# Sequence changes at a computed minibinder interface with Arf6

The target was the ADP-ribosylation factor-like protein Arf6 from *Carpediemonas membranifera*; the sequence used may be one domain of it.

Target sequence: MGGIISKGARTAFGPLFKSKKRFQILFVGLESAGKSTIFKWITDRQFVATNPTVGFDMAKHSVKNIDFMMWDLGGQYAIRPQWRHYYTGTFLIVFVVDTANEMAVRDAGAELHNMLRESSLKGVNLLILFNKRDLPNALPEDQVMKLMRLESIRDNQYRCQLTCGLNGEGVEEALTWLVAVAKQGM

Starting binder, a 65-residue minibinder: MTEEEKKKEILQELIERAKEAKAKAKPGSPKAKRLQILIDNMEFALENGNYLPDLFEAWLERLEQ

The two are predicted to dock like this:
């Protein structure tokens, strides 16, 4: 009885004492992919501030007992070499792609694979947003995956999600997957 | 003191400075909310050993204005 009560008491008190779990999320993507708009949708515009000189933004997005510390890294060419300073401790990368522009898709694929060479990103989860789905020239999902060579990714779990930054379509689905992956890592 | 230990100490000081700035802001204001988001991120960085004092100081200075 004592061992069962003590063990049961700890189990029963776990939900009662709700402990927050915190995960660092990086938003990355090439300039003009619509990353900032998606970031504003996901964070419900609850972020620190845009700093044009640094090009980074910070937010906290909470779902139940999970806090996501969300960093919107600048996509400007001059800032990209410094991205690796922020990879340590990252749980998941949101990679935003302009899928209505074939060259942008190819460039995003090249940049994504360049990033994934970093050993600090092995095992990091990827949420790849196929953005700008509202545009008539948006490429089919399977073509985007092929152009980005996503099938060659071996060290990272990933999900592709169709999104529209203008109206927020797909954002809730993206957040649902983010929460599910976070719960698996708890 | 190692470079890592210096960064940690600076981050701890920035957290306290940010809390002081929030205490001066009107409760519930956009400034107070933004300062709280920054504080939460700095505390998370401190917990995970990811000390980025230059980054956090740049944003704190902007929010203190």
């Amino acid at each position: 009885m004592g061992g069962i009560i003590s063990k049961g008491a700890r189990t029963a008190f776990g939900p009662l004492f709700k402990s927050k779990k915190r995960f660092q999320i990086l938003f990355v993507g090439l300039e003009s992919a619509g990353k900032s708009t998606i970031f504003k949708w996901i964070t419900d515009r609850q972020f620190v501030a845009t700093n044009p000189t640094v090009g980074f933004d910070m937010a906290k997005h909470s779902v139940k007992n999970i806090d996501f510390m969300m960093w919107d890294l600048g996509g400007q060419y001059a800032i990209r070499p410094q991205w690796r300073h922020y990879y340590t401790g990252t749980f998941l990368i949101v990679f935003v792609v302009d899928t209505a522009n074939e060259m942008a898709v190819r460039d995003a694929g090249a940049e994504l694979h360049n990033m994934l060479r970093e050993s600090s990103l092995k095992g990091v989860n990827l949420l790849i947003l196929f953005n700008k789905r509202d545009l008539p020239n948006a490429l089919p999902e399977d073509q985007v995956m092929k152009l980005m060579r996503l099938e060659s990714i071996r060290d990272n779990q990933y999900r592709c999600q169709l999104t529209c930054g203008l109206n927020g379509e797909g954002v809730e689905e993206a957040l649902t997957w983010l929460v599910a992956v976070a719960k698996q890592g708890m | 003191m190692t470079e890592e230990e210096k960064k940690k100490e600076i981050l701890q000081e920035l957290i306290e400075r940010a809390k002081e700035a929030k205490a001066k802001a009107k409760p519930g204001s956009p400034k107070a909310k933004r300062l709280q988001i920054l504080i939460d991120n700095m505390e998370f960085a401190l917990e995970n050993g990811n000390y980025l004092p230059d980054l956090f100081e740049a944003w704190l200075e902007r929010l203190e204005q």

All structures and binding outcomes described here were computed by a structure prediction model, not measured, and whether any of these designs really binds is unknown.

## Helix 2 over the central strands

The first variant carried one mutation in the binder, asparagine 41 to histidine. Taken on its own, it was predicted to favor binding, and it became the template for what followed. Asn41, on helix 2, had touched Met58 and Met69 of the target and hydrogen-bonded to Trp71. His41 kept both methionines, added contacts with Met70 and Trp71, and placed a side-chain hydrogen bond on the backbone of Ala59. The larger aromatic ring probably covered more of this mostly nonpolar patch while staying polar enough to hydrogen-bond. Nearby, the binder's Asp40 gained a salt bridge with the target's Arg22, while Glu47 lost its own.

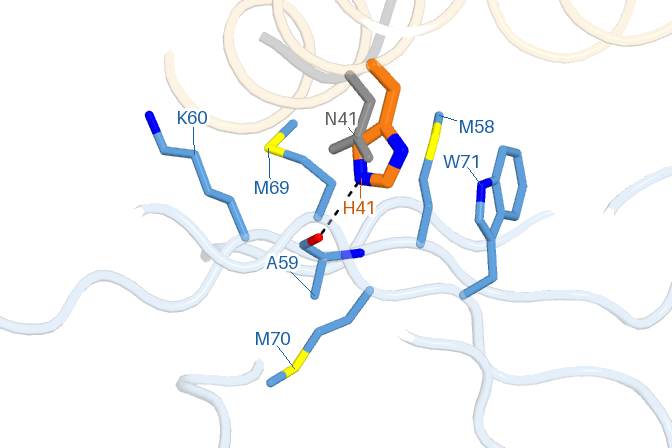
Close-up of asparagine 41 to histidine, with the old side chain in gray, the new one in orange and target residues, including Met58, Ala59, Met69 and Trp71, in blue. Dashes in these pictures mark polar contacts in a single prediction; a bond that most other predictions lack is treated as absent in the text.

The next variant changed isoleucine 37 to valine, one helical turn before His41. In this variant, recognition of the target was predicted to be improved over the template, and the mutation was carried forward. Ile37 had rested on the target's Phe47, Val48, Met58 and Ala59. Val37 gave up Val48 and reached Lys60 instead, keeping the other three. The slimmer side chain may have let the helix settle more comfortably. In keeping with that, the binder's Lys33 newly contacted Gln46, and Arg34 formed a side-chain hydrogen bond to the backbone of Arg45.

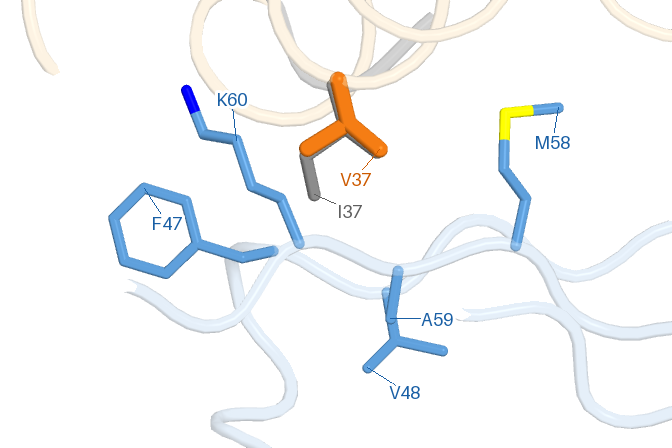
Close-up of isoleucine 37 to valine, with the target's Phe47, Val48, Met58, Ala59 and Lys60.

## Arginines and a small residue at the edges

Three mutations were then evaluated together: arginine 34 to glutamine, histidine 41 to isoleucine and arginine 62 to tyrosine. This binder was predicted to bind far more weakly than the template, which was kept. In the template, Arg34 hydrogen-bonded to the backbone of Arg45 and Val48, His41 to Trp71 and the backbone of Ala59, and Arg62, on helix 3, to the backbone of Thr50. The model gave no reliable placement for the variant, so no new contacts could be read. Isoleucine cannot hydrogen-bond through its side chain, which may have contributed, but the three effects could not be separated.

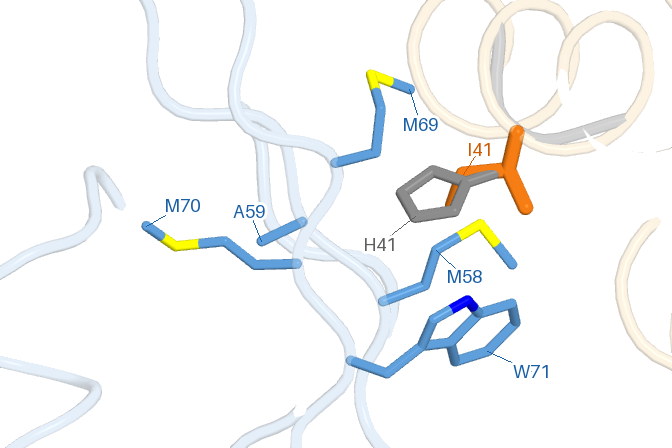
Close-up of histidine 41 to isoleucine, the variant laid onto the earlier design's pose, with the target's Met58, Ala59, Met69, Met70 and Trp71.

Alanine 58 to serine was a single mutation on helix 3. Taken on its own, it was predicted to disfavor binding by a large margin, and the template stood. Ala58 had made only marginal contact with the target's Asn51, and the model did not settle on a dependable pose for the serine version. The change is small, adding one hydroxyl group, and the template's contacts did not explain so large a predicted loss.

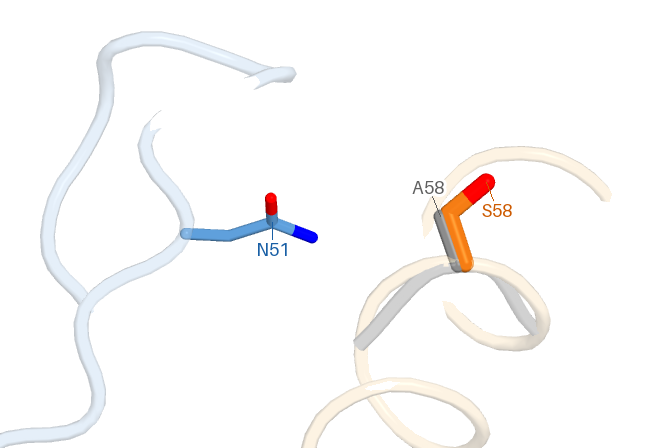
Close-up of alanine 58 to serine, the variant laid onto the earlier design's pose, with the target's Asn51.

Another variant combined arginine 34 to phenylalanine, leucine 55 to phenylalanine and arginine 62 to methionine. In it, recognition of the target was predicted to be far poorer than in the template, which remained in place. Besides the two arginines, the set altered Leu55, which had lain against the target's Tyr86 from helix 3. No trustworthy pose emerged. Both arginine replacements removed a positive charge and side-chain hydrogen bonds to the target's backbone, a plausible source of trouble, though the trial did not show which mutation mattered.

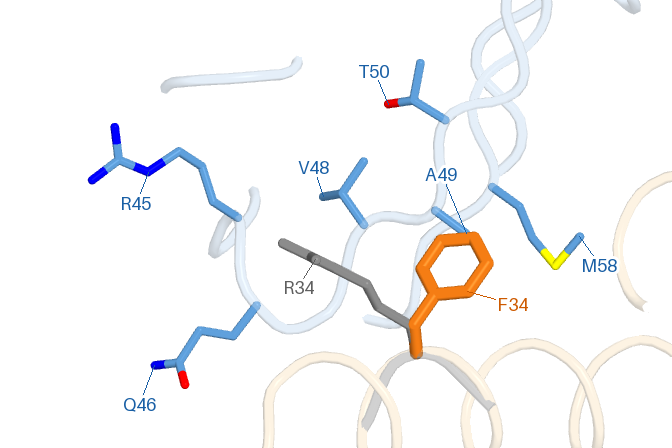
Close-up of arginine 34 to phenylalanine, the variant laid onto the earlier design's pose, with target residues including Arg45, Gln46 and Val48.

Arginine 62 to glutamate was evaluated alone. This binder was predicted to bind far more weakly than the template, and the mutation was not kept. Arg62 had touched the target's Asn51 and Pro52 as well as hydrogen-bonding to the backbone of Thr50. With glutamate, the predicted complex was too uncertain to interpret. Glutamate is shorter and carries the opposite charge, so it probably could not take over the arginine's role.

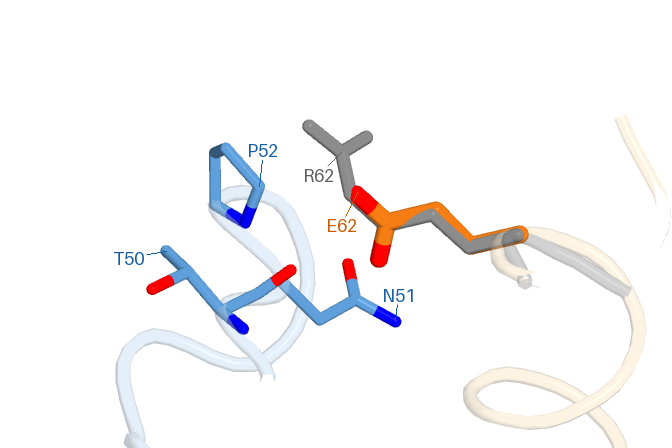
Close-up of arginine 62 to glutamate, the variant laid onto the earlier design's pose, with the target's Thr50, Asn51 and Pro52.

Position 62 changed again in a variant joining glutamate 43 to tyrosine, alanine 58 to serine and arginine 62 to phenylalanine. Taken together, these mutations were predicted to disfavor binding strongly, and the template was unchanged. Glu43, on helix 2, had formed a salt bridge with the target's Arg22, which tyrosine, being uncharged, could not preserve. Once more the model offered no firm pose. Serine 58 alone had already been predicted to be far worse on this template, so the added harm of the other two, if any, could not be judged.

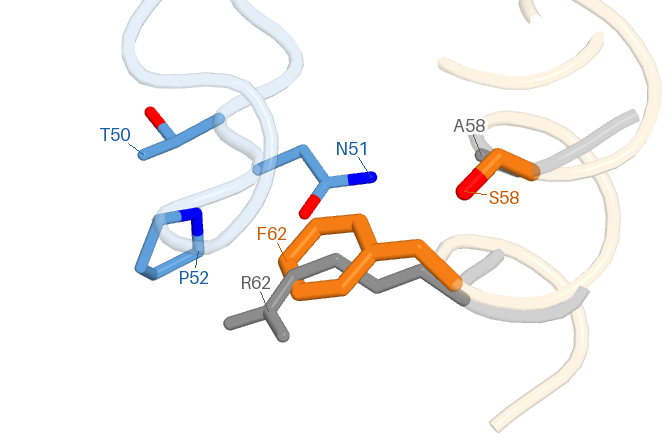
Close-up of arginine 62 to phenylalanine and alanine 58 to serine, the variant laid onto the earlier design's pose, with the target's Thr50, Asn51 and Pro52.

## Lys33 and its neighbors along helix 2

The next variant combined lysine 33 to histidine, histidine 41 to leucine and phenylalanine 44 to histidine. Its recognition of the target was predicted to be far poorer than the template's, and none of the three was retained. Lys33 had hydrogen-bonded to the target's Gln46 and covered Gln46 and Phe47; Phe44 had rested on Arg22, Gln24 and Gly89. The variant's own pose was unreliable. Leucine at 41 removed the capacity for side-chain hydrogen bonding, one possible factor among three.

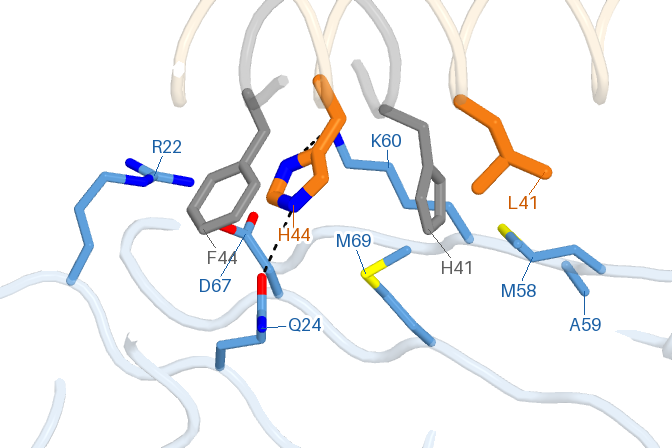
Close-up of histidine 41 to leucine and phenylalanine 44 to histidine, with target residues including Arg22, Gln24, Met58 and Met69.

Lysine 33 to tryptophan was evaluated by itself. This binder was predicted to bind more weakly than the template, which was retained. Trp33 still lay against the target's Phe47, as an aromatic residue might, but it lost both the hydrogen bond and the packing contact with Gln46. The bulky, rigid ring was probably less able than the flexible lysine to serve both neighbors at once.

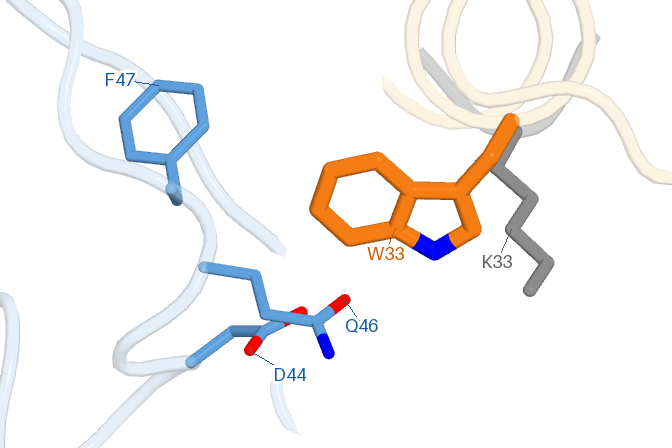
Close-up of lysine 33 to tryptophan, with the target's Asp44, Gln46 and Phe47.

A further variant joined valine 37 to isoleucine, histidine 41 to phenylalanine and tryptophan 59 to leucine. Taken together, these were predicted to disfavor binding by a wide margin, and the template stayed as it was. Ile37 touched only Val48 of the target, where Val37 had reached Phe47, Met58, Ala59 and Lys60. Phe41 kept its nonpolar neighbors but lost the hydrogen bonds to Trp71 and the backbone of Ala59. On helix 3, Trp59 had spanned seven target residues from Ala49 to Trp71; Leu59 kept just Thr50 and Met58, probably because it is much smaller. Lys33 also lost its contacts, and the separate contributions remained unresolved.

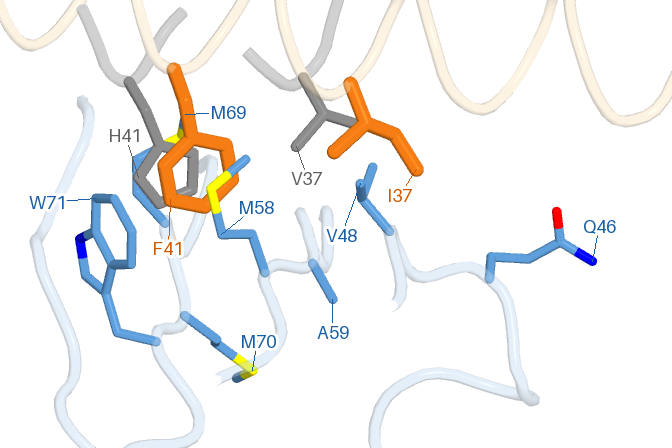
Close-up of histidine 41 to phenylalanine and valine 37 to isoleucine, with target residues including Val48, Met58, Ala59 and Trp71.

Proline 30 to tyrosine, valine 37 to lysine and leucine 52 to alanine formed the next set. In this variant, recognition of the target was predicted to be far poorer than in the template, which was not replaced. Pro30 had come only marginally near Gln46, Val37 had covered its mostly nonpolar patch, and Leu52, in the loop between helices 2 and 3, had rested on His85. No pose could be relied on. A charged lysine probably suited the surroundings of Val37 poorly, especially beside the target's own Lys60, but the set did not isolate that effect.

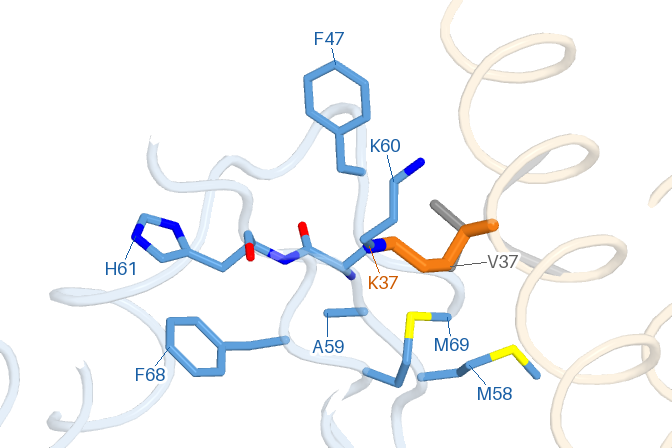
Close-up of valine 37 to lysine, the variant laid onto the earlier design's pose, with target residues including Phe47, Met58, Ala59 and Lys60.

Lysine 33 to histidine was then evaluated without companions. This binder was predicted to bind far more weakly than the template, and lysine was kept. The model could not place the variant securely, so the fate of the contacts with the target's Gln46 and Phe47 was unknown. Histidine is shorter than lysine and may have reached them less well, although that alone hardly accounts for the size of the predicted drop.

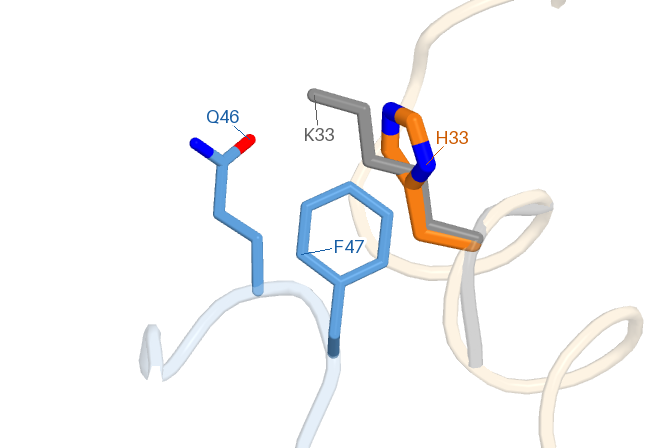
Close-up of lysine 33 to histidine, the variant laid onto the earlier design's pose, with the target's Gln46 and Phe47.

Lysine 33 to valine followed. Taken on its own, it was predicted to disfavor binding, and the template was again unchanged. Val33 held no steady contact with the target, losing both Gln46 and Phe47, most likely because its side chain is too short. The neighboring Arg34 also lost its hydrogen bond to the backbone of Arg45 and its contact with Val48.

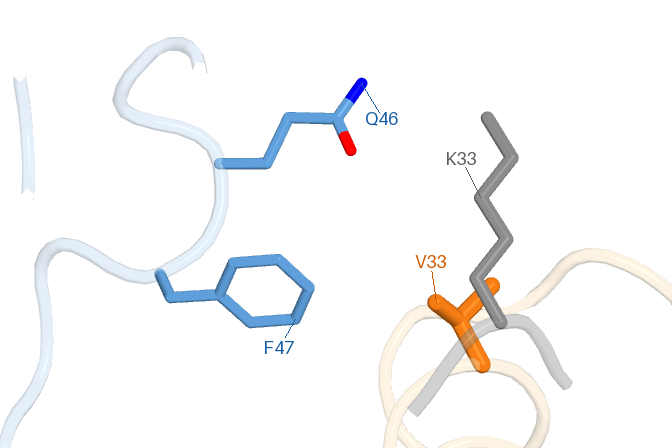
Close-up of lysine 33 to valine, with the target's Gln46 and Phe47.

## Helix 3 and the loop before it

Three helix 3 mutations were made together: leucine 55 to threonine, alanine 58 to serine and tryptophan 59 to phenylalanine. In this variant, recognition of the target was predicted to be far improved over the template, and all three were carried forward. Thr55 kept Tyr86, hydrogen-bonded to it and added contact with Trp71. Ser58 hydrogen-bonded to Asn51. Phe59 lost only Phe56 from the broad set of target residues that Trp59 had touched. The new polar groups probably helped by pairing with polar partners at the rim. Serine 58 alone had been predicted to be far worse, so its value here appeared to depend on its companions. The gain also came despite the loss of Arg62's hydrogen bond to the backbone of Thr50 and His41's to Trp71.

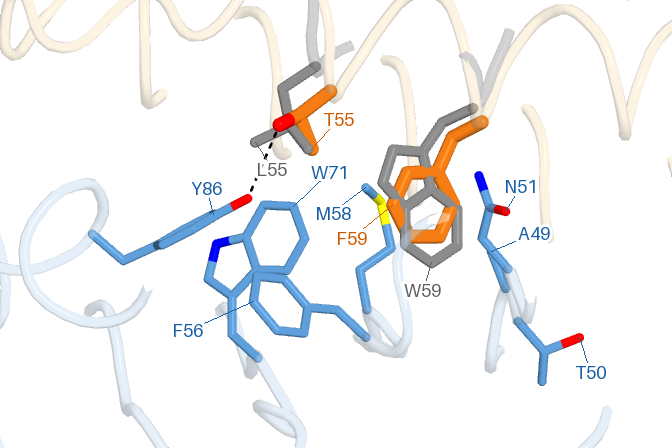
Close-up of tryptophan 59 to phenylalanine and leucine 55 to threonine, with target residues including Thr50, Met58, Trp71 and Tyr86.

On this new template, leucine 52 was changed to proline. This binder was predicted to bind more weakly than the template, and leucine was retained. Leu52 had lain against both His85 and Tyr86 of the target; Pro52 kept only Tyr86. The smaller, more rigid side chain probably covered less of this patch. Thr55 lost its packing against Tyr86 and Phe44 its contact with Met69, although His41 recovered a hydrogen bond to Trp71.

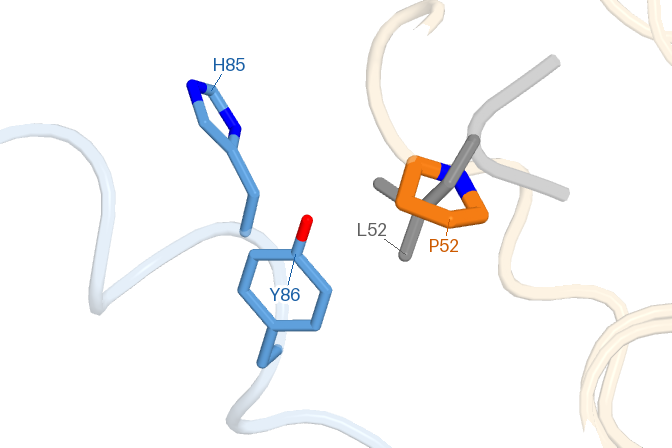
Close-up of leucine 52 to proline, with the target's His85 and Tyr86.

## Lys33 beside Gln46 and Phe47

Lysine 33 to leucine was evaluated on the same template. Taken on its own, it was predicted to be roughly binding-neutral, and the template kept its lysine. Leu33 gave up the hydrogen bond to the target's Gln46 but still covered both Gln46 and Phe47. Nonpolar contact with the pair probably made up for the lost hydrogen bond.

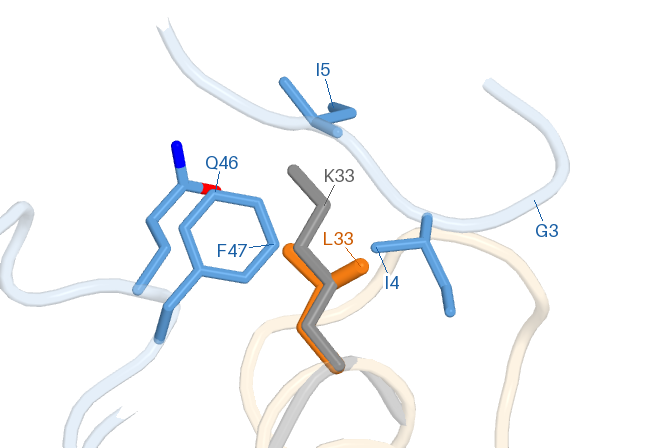
Close-up of lysine 33 to leucine, with target residues including Ile4, Ile5, Gln46 and Phe47.

The best design overall was therefore the template carrying His41, Val37, Thr55, Ser58 and Phe59, which was predicted to bind far more strongly than the starting binder.

Best design: MTEEEKKKEILQELIERAKEAKAKAKPGSPKAKRLQVLIDHMEFALENGNYLPDTFESFLERLEQ

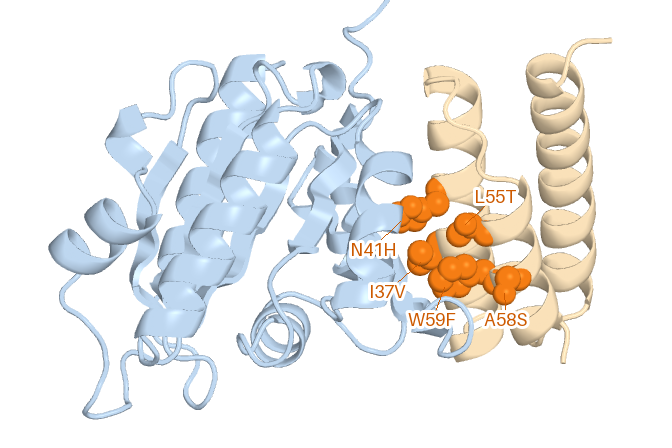
The whole final complex, with the target in pale blue, the binder in pale orange and the side chains that differ from the start as orange spheres.

## What this target wanted from a binder

The predictions favored a helix 2 that set compact nonpolar and mixed-character side chains over the target's strands. At 37, valine was preferred to isoleucine in a direct comparison. At 41, histidine was preferred to asparagine; isoleucine, leucine and phenylalanine appeared only in sets that fared far worse, so the case against them was suggestive. At 33, the side chain needed to cover both Gln46 and Phe47: lysine did so, as did leucine on the later template, whereas tryptophan, valine and especially histidine were disfavored.

At the edges, the predictions favored keeping Arg62, since glutamate alone was far worse, though its hydrogen bond to Thr50 proved dispensable. Arg34 was replaced only within failing sets, so its importance was likely but unproven. Asp40, never varied, formed salt bridges with the target's Arg22 and Lys60, which argued for keeping a negative charge there.

On helix 3, threonine 55, serine 58 and phenylalanine 59 were favored as a group; serine alone on the earlier template was not. Before them, leucine 52 suited His85 and Tyr86 better than proline did. The predictions advised against shrinking side chains that bridged several target residues, reversing charge at 62, and judging a helix 3 mutation apart from its neighbors.